The target is a Fic family protein from Bacteroidota.

Target sequence: MITLIQAEKIHNILIDSFGGTKGIRDQGGLMSALSRPFQTFEGSDLYITVIEKAAALIESLINKHPFIDGNKRTGYVLMRLLLLDNGRALFQVSNQPL

Starting nanobody, numbered sequentially along the chain: QVQLVETGGGSVQAGDSLTLSCAASERSVAIIVVGWYRQVPGKEREPVAALNLINGRTNYADSVEGRFTISRDNAKNTMYLRMSSLKPEDTAVYYCAAAGFDRGLILGVYWGQGTQVTVSS

Here is the predicted structure of the unmutated complex.
């Protein structure tokens, strides 16, 4: 699961590299968007495939617009990292180079 | 385009320490993972150390754990590998590597040119 701290770190990295204004406009909206891919129903994932999870994430981030700037850019990168993390690269216990 | 430049390589005696540095030429890539690899002639390039910039976790090859430390100075856009208790089997060309997104949001891996470390018994 992507945490609020991780999403904010990615937002900050992208702003530092490509410009814009740092900040969270709607923290509740950000937390809601980050949790949506990992929602469960009766103990099972609501979004089963990594592609379904990624679609839920980027749709929520774009619609909720939780950052001051770079919502589309941050959303795309978070989606890409979620797809890679299903290969256990970035958001799980193991830290491996791509 | 970002270029990675390694410095700090050289010849030392077994038991000595060395610190390698890797500087990025510019901040045009949103770097999310950095690492060090090494290659002995005739062998494949192998991972040595990695630092995940998103969660702060480090990972080391078994052969160097406890002796090598990866770190980063974000203000200088520079990564380091502190190598202590060096052994002759640590002799190799050391490469720094970074993974990140460019301005077009293409994920890429970027390599330095390599720096020679030679450890004599």

All structures and binding outcomes here are computational predictions, not measurements.

The first candidate carries Asn52→Leu in CDR2, and predicted affinity decreases. Asn52 only grazes target Leu90, and the leucine variant cannot be placed reliably on the target, so the contacts offer no explanation. The starting design remains the parent sequence.

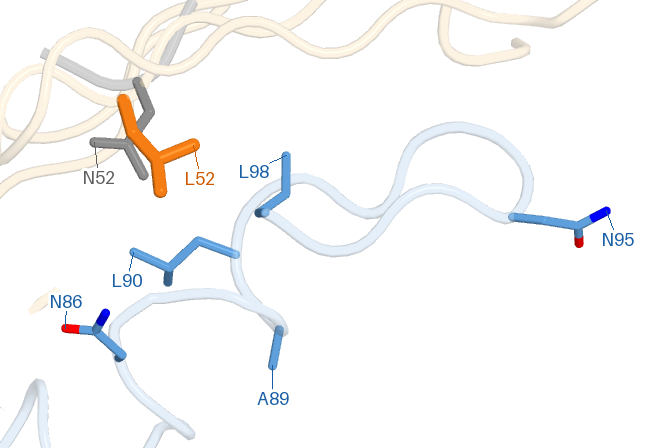
Asn52→Leu, with the old side chain gray, the new one orange, and target residues including Leu90 and Asn95 blue. The close-ups each come from a single predicted structure, whose polar contacts are dashed; the description keeps to bonds found in a majority of the models.

Asn55→Asp + Val109→Thr, in CDR2 and CDR3, is predicted to bind better. Asp55 rests against target Gln6, which asparagine only brushed, and Thr109 just reaches target Leu98, whereas valine had no stable partner. The binder also shifts, and neither mutation can be credited alone. Both are carried forward.

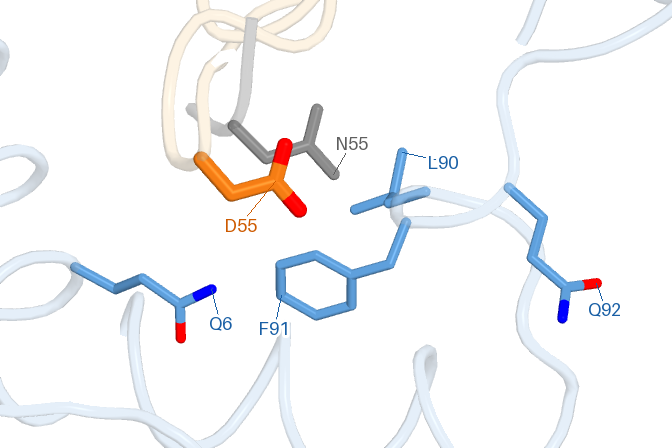
Asn55→Asp with target Gln6, Leu90, Phe91 and Gln92.

With Ala97→Trp + Gly104→Asn in CDR3, computed binding is essentially unchanged. Neither position engages the target consistently, before or after. Binder Arg103 no longer lies near the similarly charged target Arg73, but this brings no net benefit, and the pair is not kept.

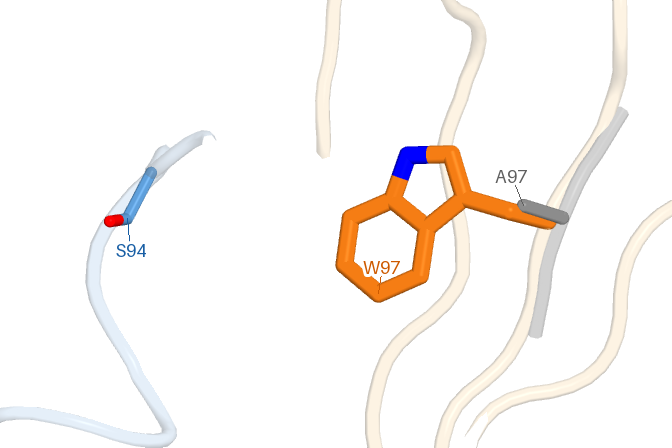
Ala97→Trp with target Ser94.

Leu105→Phe in CDR3 is expected to reduce affinity. Leucine lies against the target's helical Arg73 and Tyr76. Phenylalanine keeps both partners and adds target Phe18, while further contacts form elsewhere. These gains do not explain the decline, though a rigid ring may fit less comfortably here. Leu105 stays.

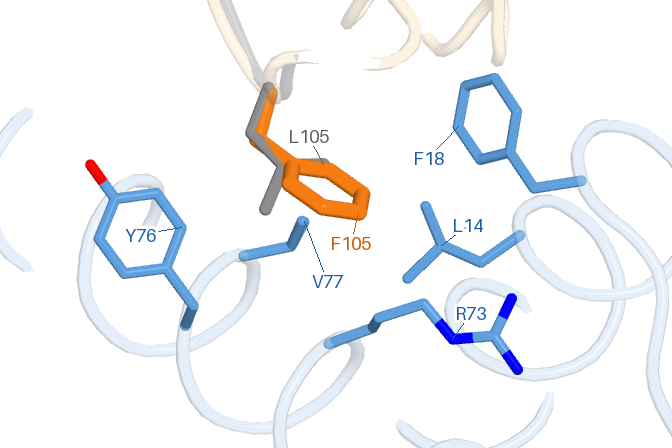
Leu105→Phe among target residues including Phe18, Arg73 and Tyr76.

Predicted affinity increases with the CDR1 mutations Arg27→Ser + Val29→Ile + Val33→Thr. Position 27 loses a faint contact with target Asp16, position 29 loses its backbone hydrogen bond to target Ser17, and position 33 trades packing against target Leu98 for a light touch on Phe91. Binder Arg103 and target Arg73 separate, possibly easing repulsion, but that happened earlier without benefit, so the cause is unclear. All three enter the parent sequence.

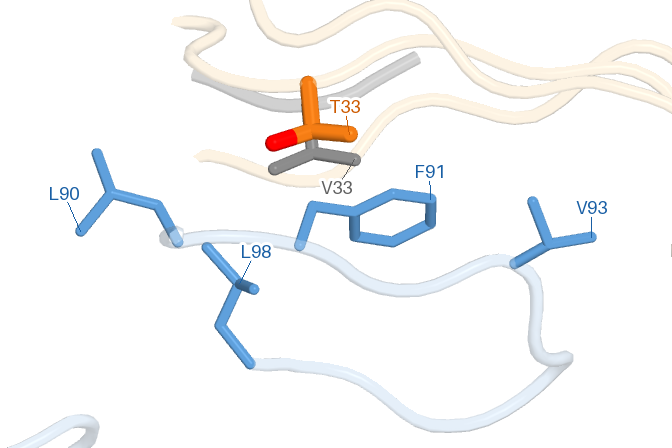
Val33→Thr with target Leu90, Phe91, Val93 and Leu98.

Ala30→Tyr + Phe101→Leu, in CDR1 and CDR3, is predicted to bind far worse and is dropped. In the parent sequence, Ala30 sits against target Phe18, and Phe101 covers target Val77, Arg80 and Leu81. The candidate has no dependable bound structure. Tyrosine may crowd the first site, or leucine may underfill the second.

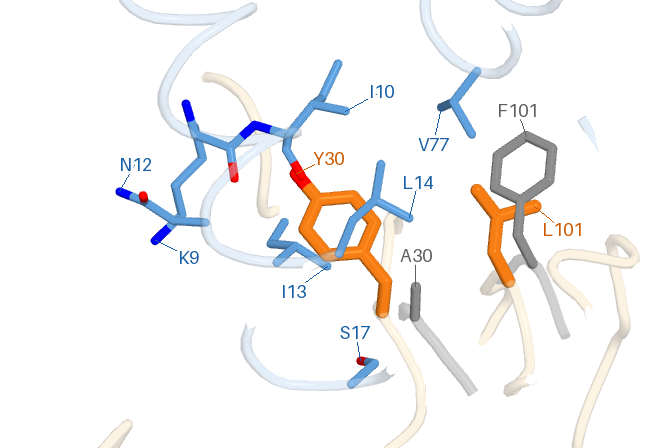
Ala30→Tyr + Phe101→Leu overlaid on the parent pose, with target residues including Ile13, Leu14 and Val77.

For Asn52→His + Arg103→Thr + Thr109→Ser, spanning CDR2 and CDR3, computed binding goes down sharply. Beforehand, Arg103 leans on target Phe18, while Asn52 and Thr109 skim the target's C-terminal loop. The candidate's placement is uncertain, so losing arginine's long packing surface is only one possible cause. None is retained.

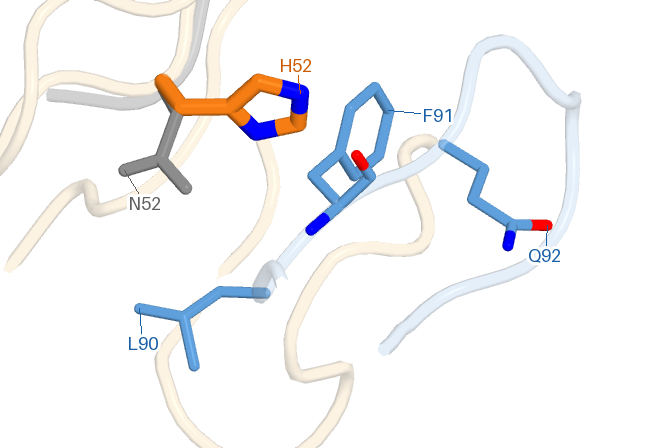
Asn52→His overlaid on the parent pose, with target Leu90, Phe91 and Gln92.

Leu53→Ile in CDR2 leaves predicted affinity about the same. A marginal contact with target Lys9 becomes a backbone hydrogen bond, binder Arg57 forms a salt bridge with target Asp85, and binder Arg103 bonds to the backbone of target Phe18. Such polar contacts may only repay the cost of displacing water. The parent sequence stands.

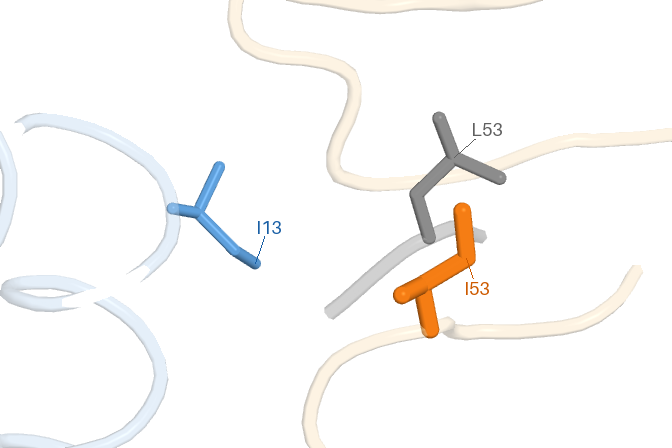
Leu53→Ile with target Ile13.

Ala97→Trp on its own is expected to enhance affinity. Alanine had no lasting contact, but in a shifted pose the broad indole lies against target Gln96 and Pro97. Binder Tyr37 and Thr109 also meet that proline, and Thr109 hydrogen-bonds to the backbone of target Leu98. Aromatic rings pair well with proline, which plausibly helps seat the target's tail. The earlier neutral result could reflect either the accompanying Gly104→Asn or the different CDR1. Trp97 is adopted.

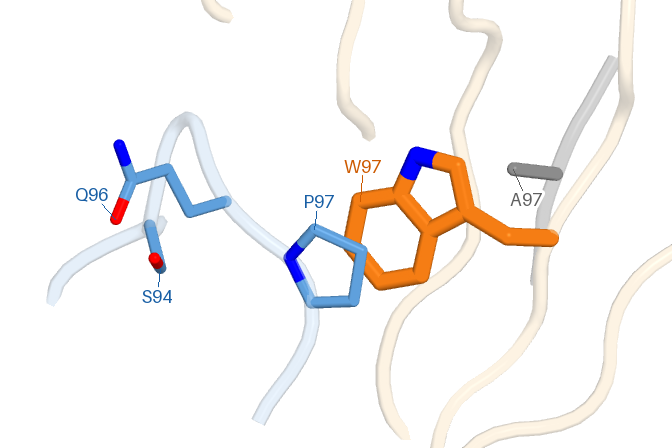
Ala97→Trp with target Ser94, Gln96 and Pro97.

Ala50→Gly + Asn52→Gly + Asp102→Leu, in CDR2 and CDR3, gives much lower predicted affinity and is discarded. Asn52 was packed against target Phe91 and Val93, whereas each glycine makes only a glancing contact, and position 102 loses its light touch on target Phe18. The binder moves, gaining contacts through Thr33 but losing those of Ile29, Trp97 and Arg103 with target Ser17, Gln96 and Phe18, respectively. The glycines may leave CDR2 too flexible.

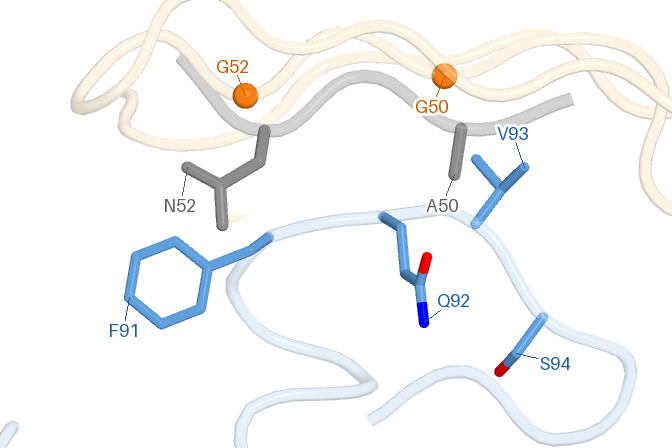
Ala50→Gly + Asn52→Gly with target Phe91, Gln92, Val93 and Ser94.

Computed binding goes down steeply with Phe101→Leu + Leu107→Glu in CDR3. Leu101 retains target Val77 but not Arg80 or Leu81. Glu107 forms a salt bridge with target Arg80, replacing leucine's contact with target Leu98. As the pose changes, binder Tyr37, Trp97 and Thr109 all lose their packing against target Pro97. The charge pair apparently cannot replace so much nonpolar contact, and neither mutation is kept.

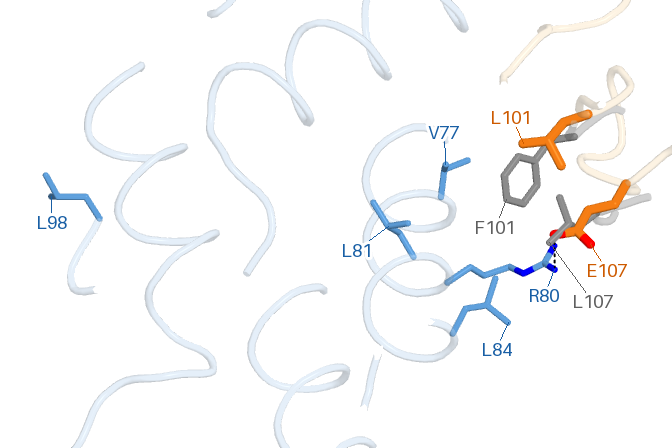
Phe101→Leu + Leu107→Glu with target residues including Val77, Arg80 and Leu98.

The CDR3 candidate Phe101→Tyr + Leu107→His + Thr109→Ile is predicted to bind worse. Tyr101 holds target Val77 and Arg80 but loses Leu81, and His107 meets target Arg80 instead of Leu98. Ile109 still touches target Pro97 but lacks the hydrogen bond to Leu98. Any of these losses could contribute, and the parent sequence is unchanged.

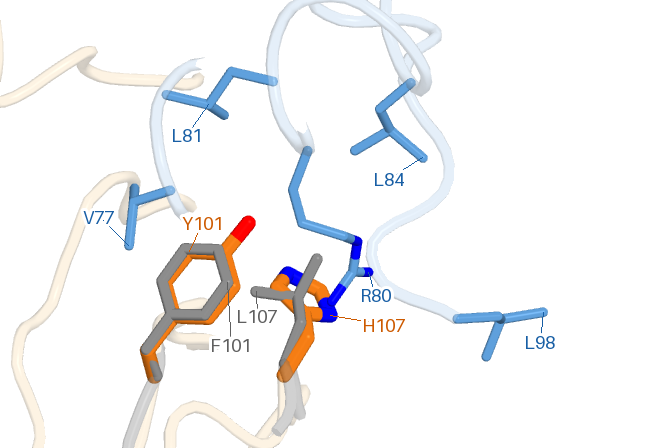
Phe101→Tyr + Leu107→His with target residues including Arg80, Leu81 and Leu98.

With Asp55→Gly + Trp97→Leu, in CDR2 and CDR3, predicted affinity decreases greatly. Position 55 has only slight contacts either way, but Leu97 loses tryptophan's hold on target Gln96 and Pro97. The binder repositions, and its Ile29, Tyr37 and Leu107 lose interactions with target Ser17, Pro97 and Leu98, respectively. Removing the indole seems the likelier cause, although the pair is not separated. Both are rejected.

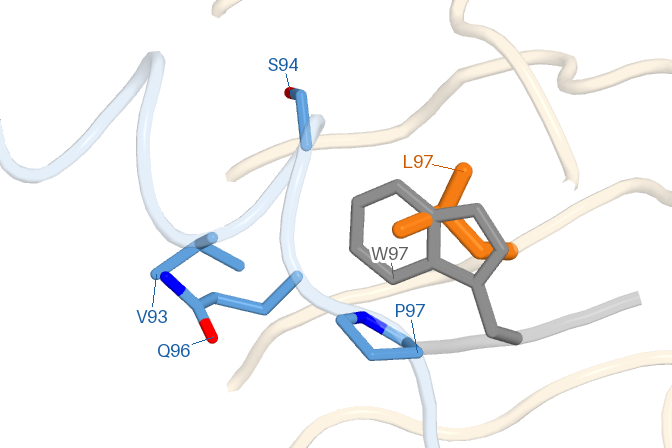
Trp97→Leu with target Val93, Ser94, Gln96 and Pro97.

Ser27→Arg + Ile29→Val restores two starting CDR1 residues, and computed binding goes up. Their contacts are unaltered: position 27 brushes target Ser17, and position 29 has a backbone hydrogen bond to it, which the parent sequence had already regained. Neighbouring binder Ala30 now nestles against target Leu14, suggesting that CDR1 settles more closely. Both reversions are carried forward.

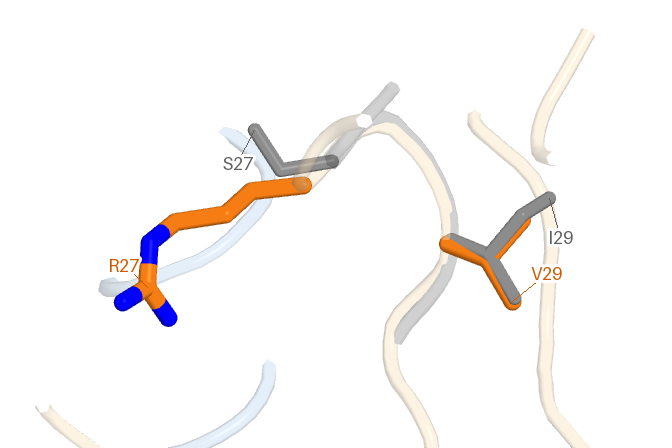
Ser27→Arg + Ile29→Val, with no target residue near enough to be drawn.

Thr109→Ile alone is expected to reduce affinity substantially. Isoleucine contacts target Pro97 and Leu98 but has no hydroxyl to bond with the Leu98 backbone, and binder Ala30 loses target Leu14. The hydrogen bond appears to be worth more at this CDR3 position than added hydrophobic surface, and Thr109 stays.

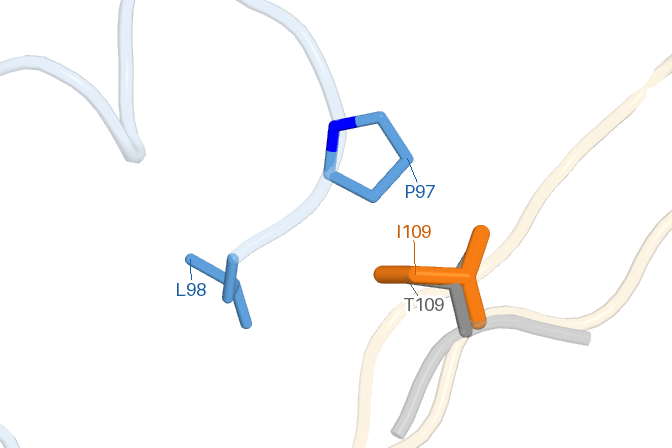
Thr109→Ile with target Pro97 and Leu98.

Predicted affinity is lower with Trp97→Ala in CDR3. Tryptophan spans target Asn95, Gln96 and Pro97, while alanine holds none of them. The pose shifts, binder Ala99 and Leu107 release target Leu98, and binder Thr109 slips off target Pro97, although binder Asn52 gains target Phe91. This supports the inference that the indole organizes neighbouring contacts. Trp97 is retained.

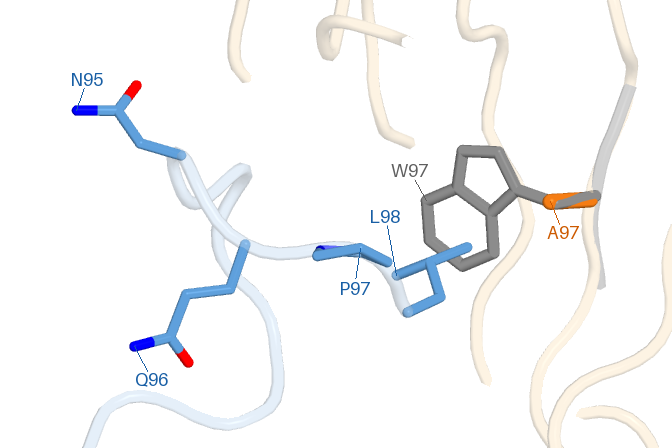
Trp97→Ala with target Asn95, Gln96, Pro97 and Leu98.

The best design carries Val33→Thr + Asn55→Asp + Ala97→Trp + Val109→Thr. It is predicted to bind far better than the starting nanobody, and its interface is modelled with confidence.

Final sequence: QVQLVETGGGSVQAGDSLTLSCAASERSVAIITVGWYRQVPGKEREPVAALNLIDGRTNYADSVEGRFTISRDNAKNTMYLRMSSLKPEDTAVYYCWAAGFDRGLILGTYWGQGTQVTVSS

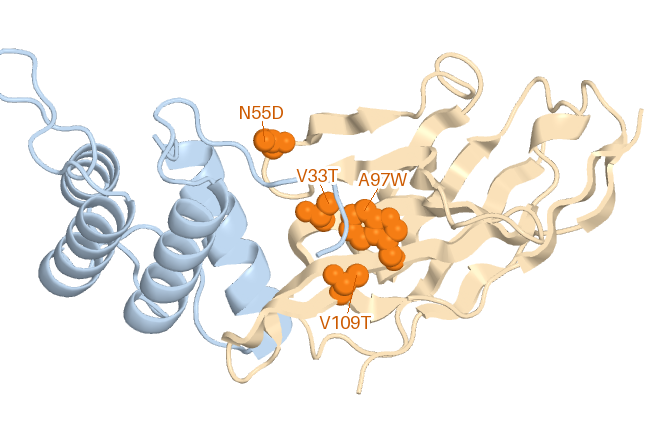
The final complex, with the target pale blue, the binder pale orange, and side chains that differ from the start as orange spheres.

The predictions favor a binder that grips both the target's C-terminal loop and its helices. At the loop, the clearest preferences are a large aromatic at binder position 97 and threonine at 109, whose hydroxyl can bond to the backbone of target Leu98. Binder framework residues Tyr37 and Trp111 join them around target Pro97, while nonpolar binder Ala99 and Leu107 meet target Leu98. Polar CDR2 residues Asn52, Arg57 and Asn59 hydrogen-bond to target Asn95.

On the helices, the favored arrangement places binder Phe101 against target Val77, Arg80 and Leu81, and binder Leu105 against target Arg73 and Tyr76. The binder's small Ala30 and long Arg103 both meet target Phe18, and its Ile54 covers target Gln6 and Ile10. Support for binder positions 30, 101, 103 and 107 comes only from combined mutations, and several other contact positions were never varied.

The predictions argue against shrinking binder Trp97, placing isoleucine at 109 or phenylalanine at 105, and, less directly, replacing Asn52 or Phe101 or making Leu107 polar. New salt bridges bring no predicted gain in the candidates that form them, so preserving close packing and the hydrogen bonds to the target's tail takes priority.